Side-chain changes in a minibinder against a PerC family regulator

The target is a PerC family transcriptional regulator from Enterobacteriaceae.

Target sequence: MALSRKDTLANYLFFNPHTTITVLTEISDCEDYNSCSGLLSKLIKEGKVVRERKNNVSFYSSAPGYTPVIDNDSLPAKYTQAEIKKVEEEVIRLQERGFWRRASTLLAELSMMQNTAQGVGVVAVWRNSCARSARAKA

Starting binder sequence: QSRFNKAKMALARAFYLAVRKGLLSNKDYNRVAELAQILGAADEDQEDPTPEEEAMFEEAFQILEDAWNQ

Predicted structure:
């Protein structure tokens, strides 16, 4: 199964927190903002996206600990190995410095760069461990 | 950091590296993933692994080590 529009929205919000529906409608394959709003509502109910309102404007972000599960093993490659390695190295560097929350956020980005179910799954394991270390530090 | 959380992090990173290098059969991937899921479900306040959890870590690390040395 190809990457859904819901997963596309969740991926974008992970990299671009506090994004409005106008931008999200443009980056998705949604026909209009009503279709996009419906997808965002489903993501919120699933615990994958959070909504914040400020001055009567809604801003969307991925939820803490969000990791999309990709059922399709053969997704098109969207990133080079060099791009992926760069993110991997930054995750490790952040962890070595004790920046567990930032490392966890970056691991969600790494998850979106995976093109196999195994890759998504293993990054989810890594992210969960990192989020747990962030809680222990507090 | 608790010793349990440190062990979980070490496993997660070793698991990722093995997957990144394509070293695991589907069978070995599934087993390590299962063990990691069980260990990750433990009480977040737990400081040390139980003997059963220690055995799970040892099994998972052995699978990963064997894959890496092939």

All structures here are computed models, and every binding outcome is a prediction drawn from them, not a measurement.

With glutamine in place of the binder's Ala42, predicted affinity holds steady. This loop alanine hydrogen-bonds to target Arg132 through its backbone, whereas glutamine only grazes that residue, so the longer side chain seems to add little. The starting design remains the parent, the best so far and the basis for the next change.

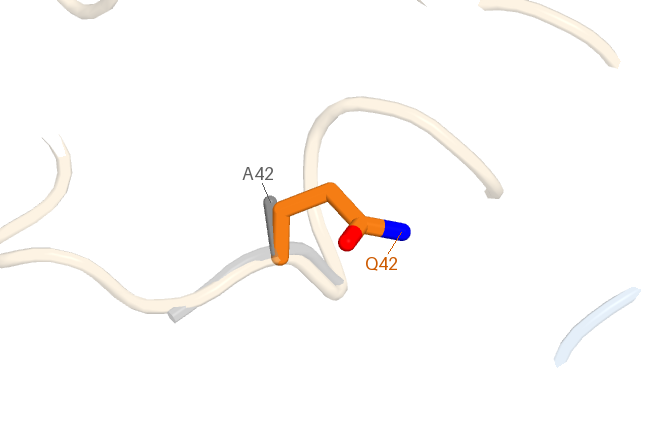
Glutamine (orange) in place of Ala42 (gray), with the parent overlaid on the new pose and no target residue (otherwise blue) near enough to draw. Throughout, dashed lines are the polar contacts of just the one model drawn; the text follows the consensus of the predictions, so the two can differ.

Leucine in place of the binder's Arg20 gives a design predicted to bind far worse. From helix 1, arginine hydrogen-bonds to target Gln81 and forms a salt bridge with target Glu88. Leucine can do neither, which likely explains the loss, though the design cannot be placed reliably on the target. Arg20 stays.

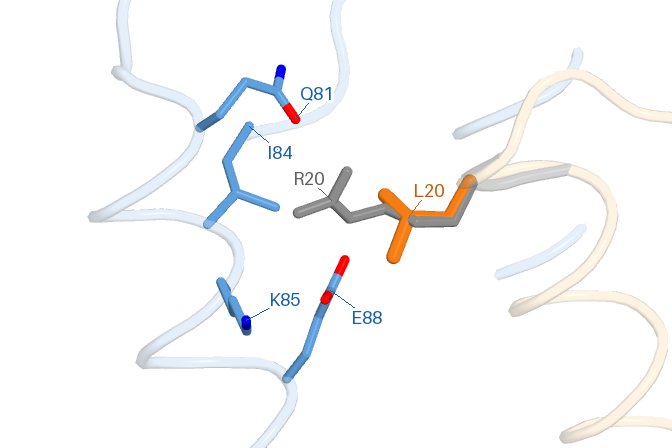
Leucine in place of Arg20, overlaid on the parent's pose near target Gln81 and Glu88.

With arginine in place of the binder's Tyr29, the modeled interface is plausibly far less stable. This helix 2 tyrosine rests against target Gln118 and hydrogen-bonds to its backbone. The new pose is uncertain, but a flexible, charged chain is probably a poor substitute for the ring. The change is dropped.

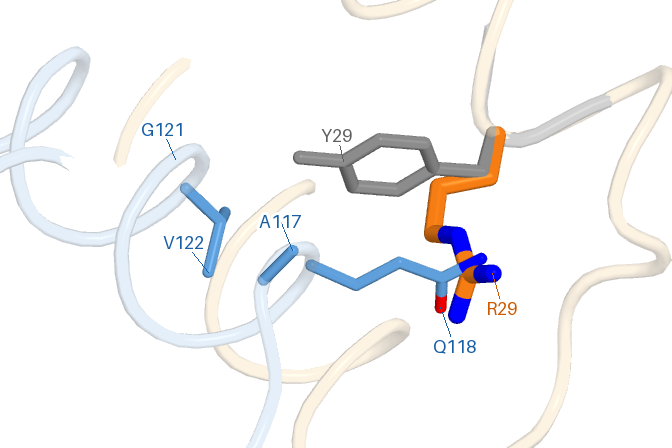
Arginine in place of Tyr29, overlaid on the parent's pose near target Gln118 and Val122.

Tryptophan in place of the binder's Gln1 hurts predicted binding. The terminal glutamine only brushes target Trp100 and Ser133, and the new design has no dependable pose, so the contacts do not explain the decline. The parent stands.

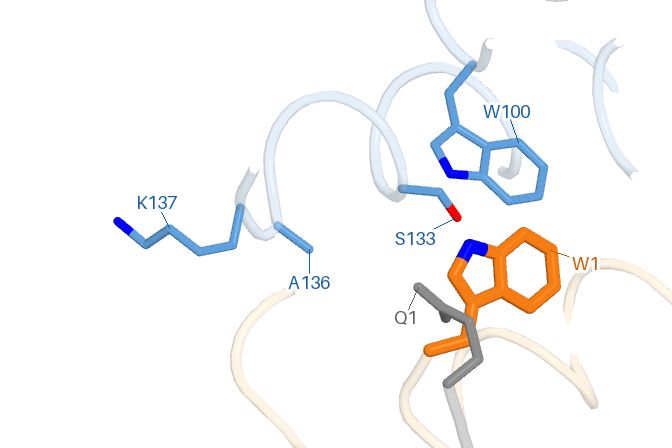
Tryptophan in place of Gln1, near target Trp100 and Ser133.

With phenylalanine in place of the binder's Tyr29, the computed strength of binding shrinks. Phenylalanine lacks the hydroxyl available to bond with the backbone of target Gln118. Its placement is unresolved, but it costs less than arginine, suggesting that both ring and hydroxyl contribute. Tyr29 stays.

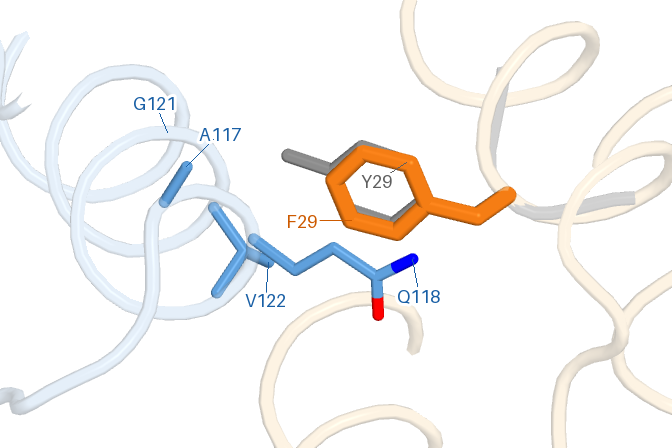
Phenylalanine in place of Tyr29, overlaid on the parent's pose near target Gln118 and Val122.

With glutamate in place of the binder's Tyr16, predicted affinity declines sharply. This helix 1 tyrosine hydrogen-bonds to target Glu88 and nestles against target Leu110, Val122, Val123 and Trp126. No reliable pose emerges, but glutamate would presumably bury a charge among nonpolar groups, beside another acid. The change is dropped.

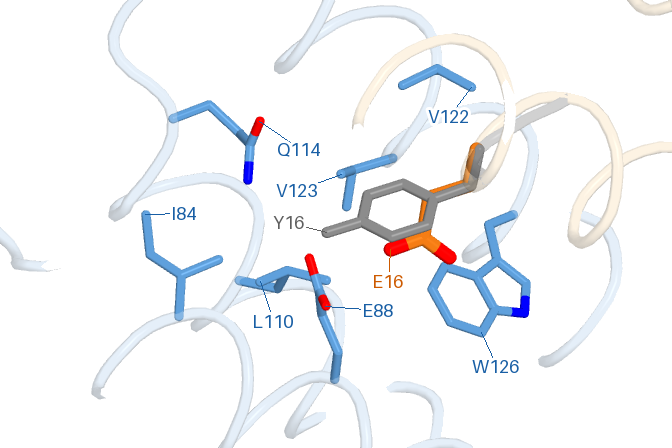
Glutamate in place of Tyr16, overlaid on the parent's pose near target Glu88, Leu110 and Trp126.

Threonine in place of the binder's Ala12, with leucine in place of Arg20, gives a design predicted to bind far worse. Ala12, in helix 1, fits against target Val125 and Trp126, where a branched residue might crowd. However, the pose is uncertain and the leucine is already very costly alone, so threonine's effect is unknown. Neither is kept.

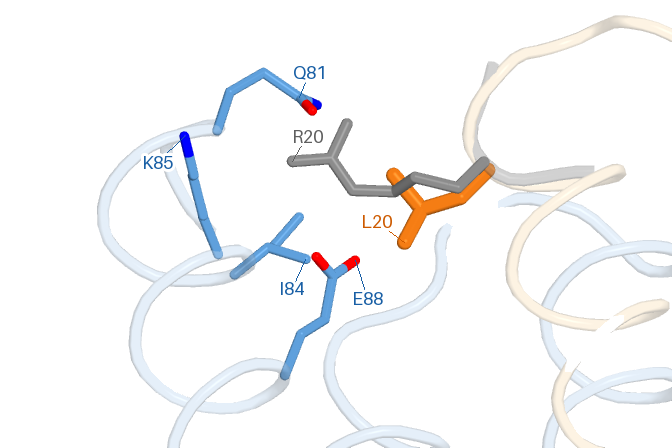
Leucine in place of Arg20 in the paired design, overlaid on the parent's pose near target Gln81 and Glu88.

With glutamate in place of the binder's Asp45, the modeled interface is plausibly as stable as before. Neither acid makes lasting contact with the target from this loop, and the charge is unchanged. The parent stays the same.

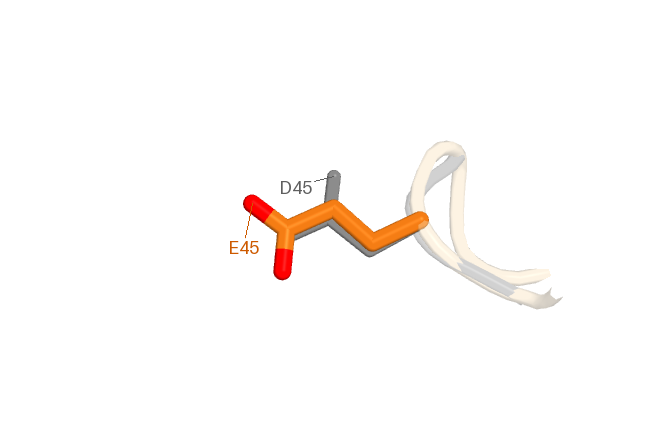
Glutamate in place of Asp45, with the parent overlaid on the new pose and no target residue near enough to draw.

Phenylalanine in place of the binder's Ala33 greatly helps predicted binding. Alanine makes no consistent contact from this helix 2 position, while the ring reaches target Gly121 and Val125. Glycine has no side chain, so it probably leaves a hollow on the target helix that the ring can fill. This design becomes the parent.

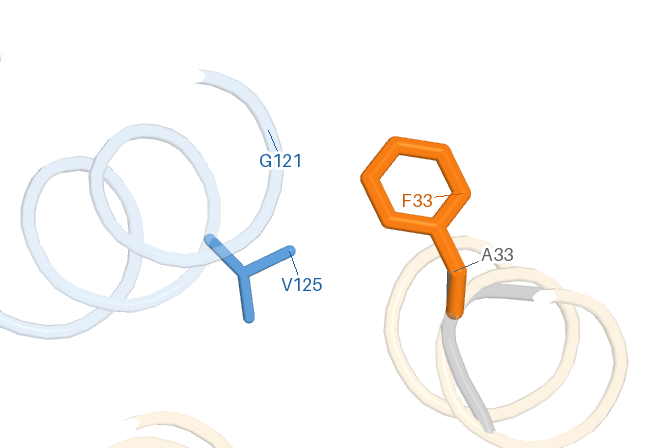
Phenylalanine in place of Ala33, near target Gly121 and Val125, with the previous parent overlaid on the new pose.

With leucine in place of the binder's Phe15 and phenylalanine in place of Tyr16, the computed strength of binding shrinks markedly. Both original helix 1 rings touch target Val122. The changes remove one ring and the hydroxyl that bonds to target Glu88. Either loss could matter, and there is no trustworthy pose to consult. Both are dropped.

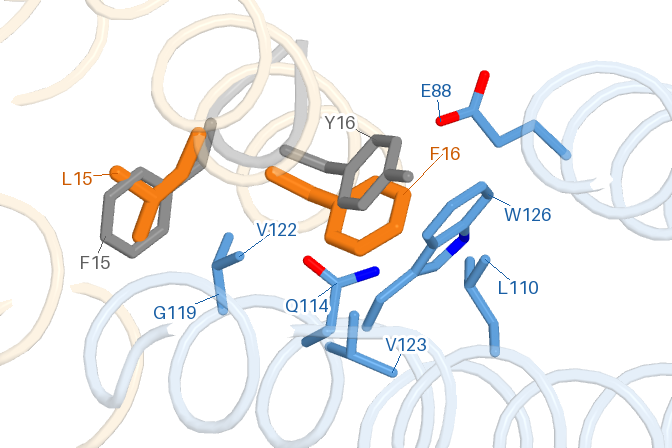
Leucine in place of Phe15 and phenylalanine in place of Tyr16, overlaid on the parent's pose near target Glu88, Val122 and Trp126.

With glutamate in place of the binder's Tyr16, now alongside Phe33, predicted affinity again declines steeply and the pose is unresolved. The added ring apparently cannot make up for tyrosine's nonpolar packing and its bond to target Glu88. Tyr16 stays.

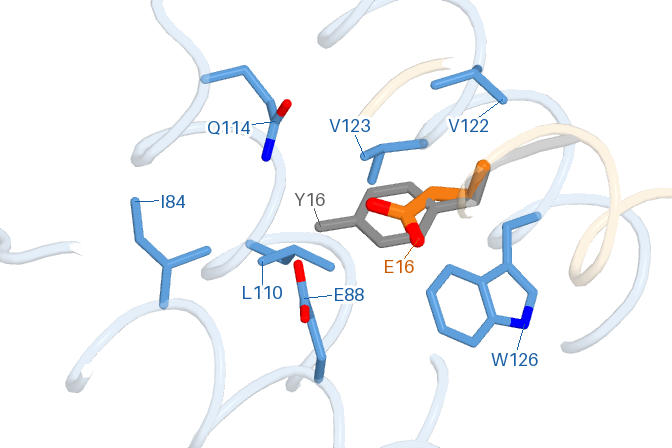
Glutamate in place of Tyr16, overlaid on the parent's pose near target Glu88, Val122 and Val123.

Methionine in place of the binder's Val19, with aspartate in place of Asn26, gives a design predicted to bind far worse. In helix 1, methionine still touches target Val122 but trades target Gln118 for Gly119. In helix 2, aspartate keeps asparagine's hydrogen bond to target Gln118, and binder Tyr29 gains one to the backbone of target Val122. These contacts do not account for the loss, and neither change can be singled out. Both are dropped.

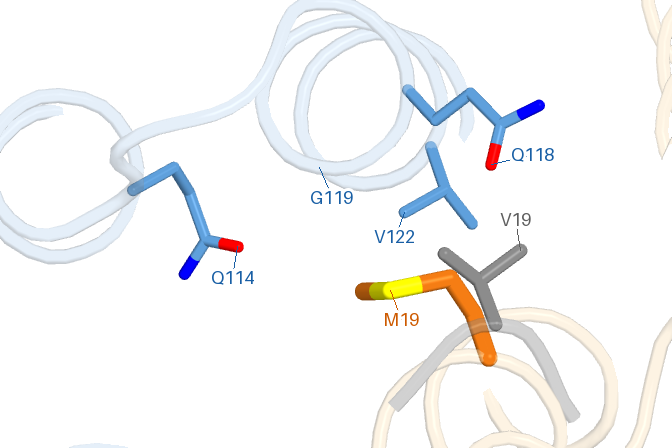
Methionine in place of Val19, near target Gln118, Gly119 and Val122.

With threonine in place of the binder's Arg13 and asparagine in place of Asp45, the modeled interface is plausibly more stable. In helix 1, arginine lies against target Ile92 and Trp126, whereas threonine hydrogen-bonds to target Gln95. Loop residue 45 only skims target Ala136 in either form. Binder Glu44 gains contact with that alanine, while binder Ala12 loses target Val125. The new hydrogen bond may help, but the credit cannot be divided. Both changes enter the parent.

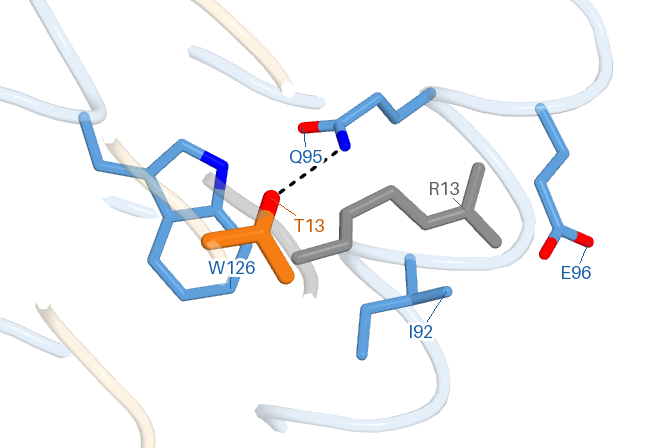
Threonine in place of Arg13, near target Ile92, Gln95 and Trp126.

Leucine in place of the binder's Lys8 strongly helps predicted binding. Lysine holds a positive charge on helix 1 close to target Arg132, while leucine packs against that arginine and target Ser129, probably replacing repulsion with a snug fit. Binder Asn5 and Thr13 gain hydrogen bonds to target Arg132 and Trp126, respectively, and binder Ala12 regains target Val125. Some contacts disappear, including a salt bridge from binder Glu44 to target Arg132. This design becomes the parent.

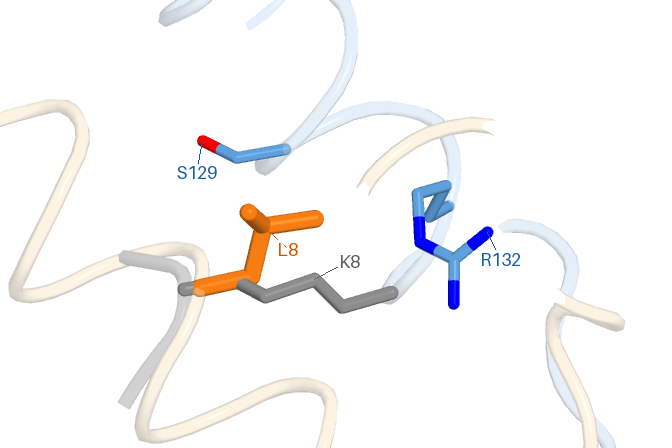
Leucine in place of Lys8, near target Ser129 and Arg132.

With histidine in place of the binder's Asn5 and leucine in place of Tyr16, the computed strength of binding shrinks greatly. These helix 1 changes put the bond to target Arg132 at risk and remove the ring and hydroxyl beside target Glu88. Earlier designs make losing tyrosine a likely cause, but the pose is unreliable and histidine may contribute. Neither is kept.

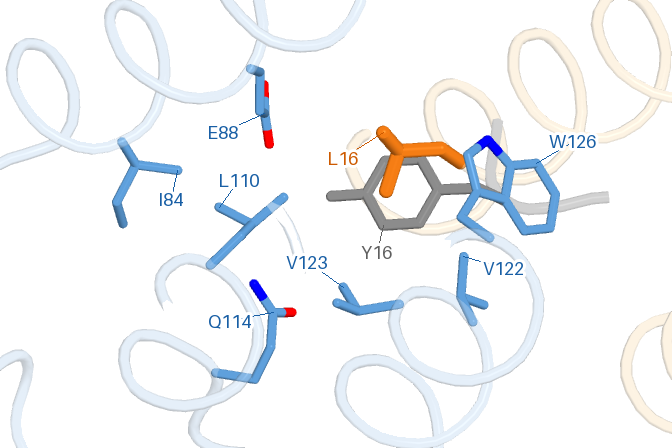
Leucine in place of Tyr16, near target Glu88, Leu110 and Trp126.

With aspartate in place of the binder's Asn5, predicted affinity declines sharply. Aspartate turns the hydrogen bond with target Arg132 into a salt bridge and touches target Val125, but the binder shifts. Its Thr13 loses hydrogen bonds to target Gln95 and Trp126, and its Gly40 loses a backbone bond to target Asn128. Those losses appear to outweigh the new charge pair, and Asn5 stays.

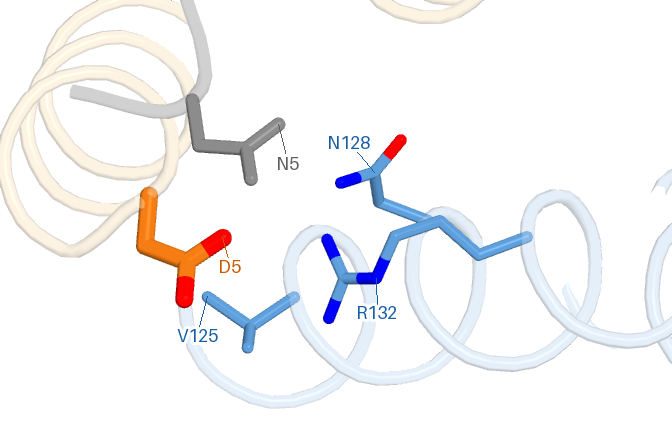
Aspartate in place of Asn5, near target Val125, Asn128 and Arg132, with the parent overlaid on the new pose.

The best design overall has leucine in place of Lys8, threonine in place of Arg13, phenylalanine in place of Ala33 and asparagine in place of Asp45. It is predicted to bind far better than the start, and its interface is modeled with confidence.

Final binder sequence: QSRFNKALMALATAFYLAVRKGLLSNKDYNRVFELAQILGAADENQEDPTPEEEAMFEEAFQILEDAWNQ

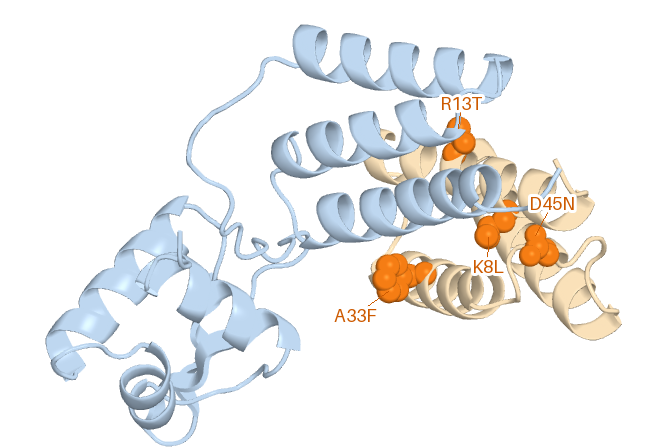
The final complex, with the target pale blue, the binder pale orange and side chains that differ from the start as orange spheres.

Against this target, the predictions favor a nonpolar center built on aromatic rings. Binder Tyr16 sits among target Leu110, Val122, Val123 and Trp126 while bonding to target Glu88. Binder Phe15 meets target Val122, and binder Phe33 covers target Gly121 and Val125. The binder's Met9, Ala12, Val19 and Ala36 extend this surface.

Around that center, the predictions favor arginine at binder position 20 for target Gln81 and Glu88, and tyrosine at 29 for target Gln118. Near target Arg132 they prefer leucine at binder position 8 and neutral asparagine at 5. Binder Thr13, which bonds to target Gln95 and Trp126, is supported only in combination with Asn45. They argue against an acid at binder position 16, losing the polar groups at 20 or 29, a positive charge at 8, and a salt bridge at 5 that comes at the expense of hydrogen bonds elsewhere.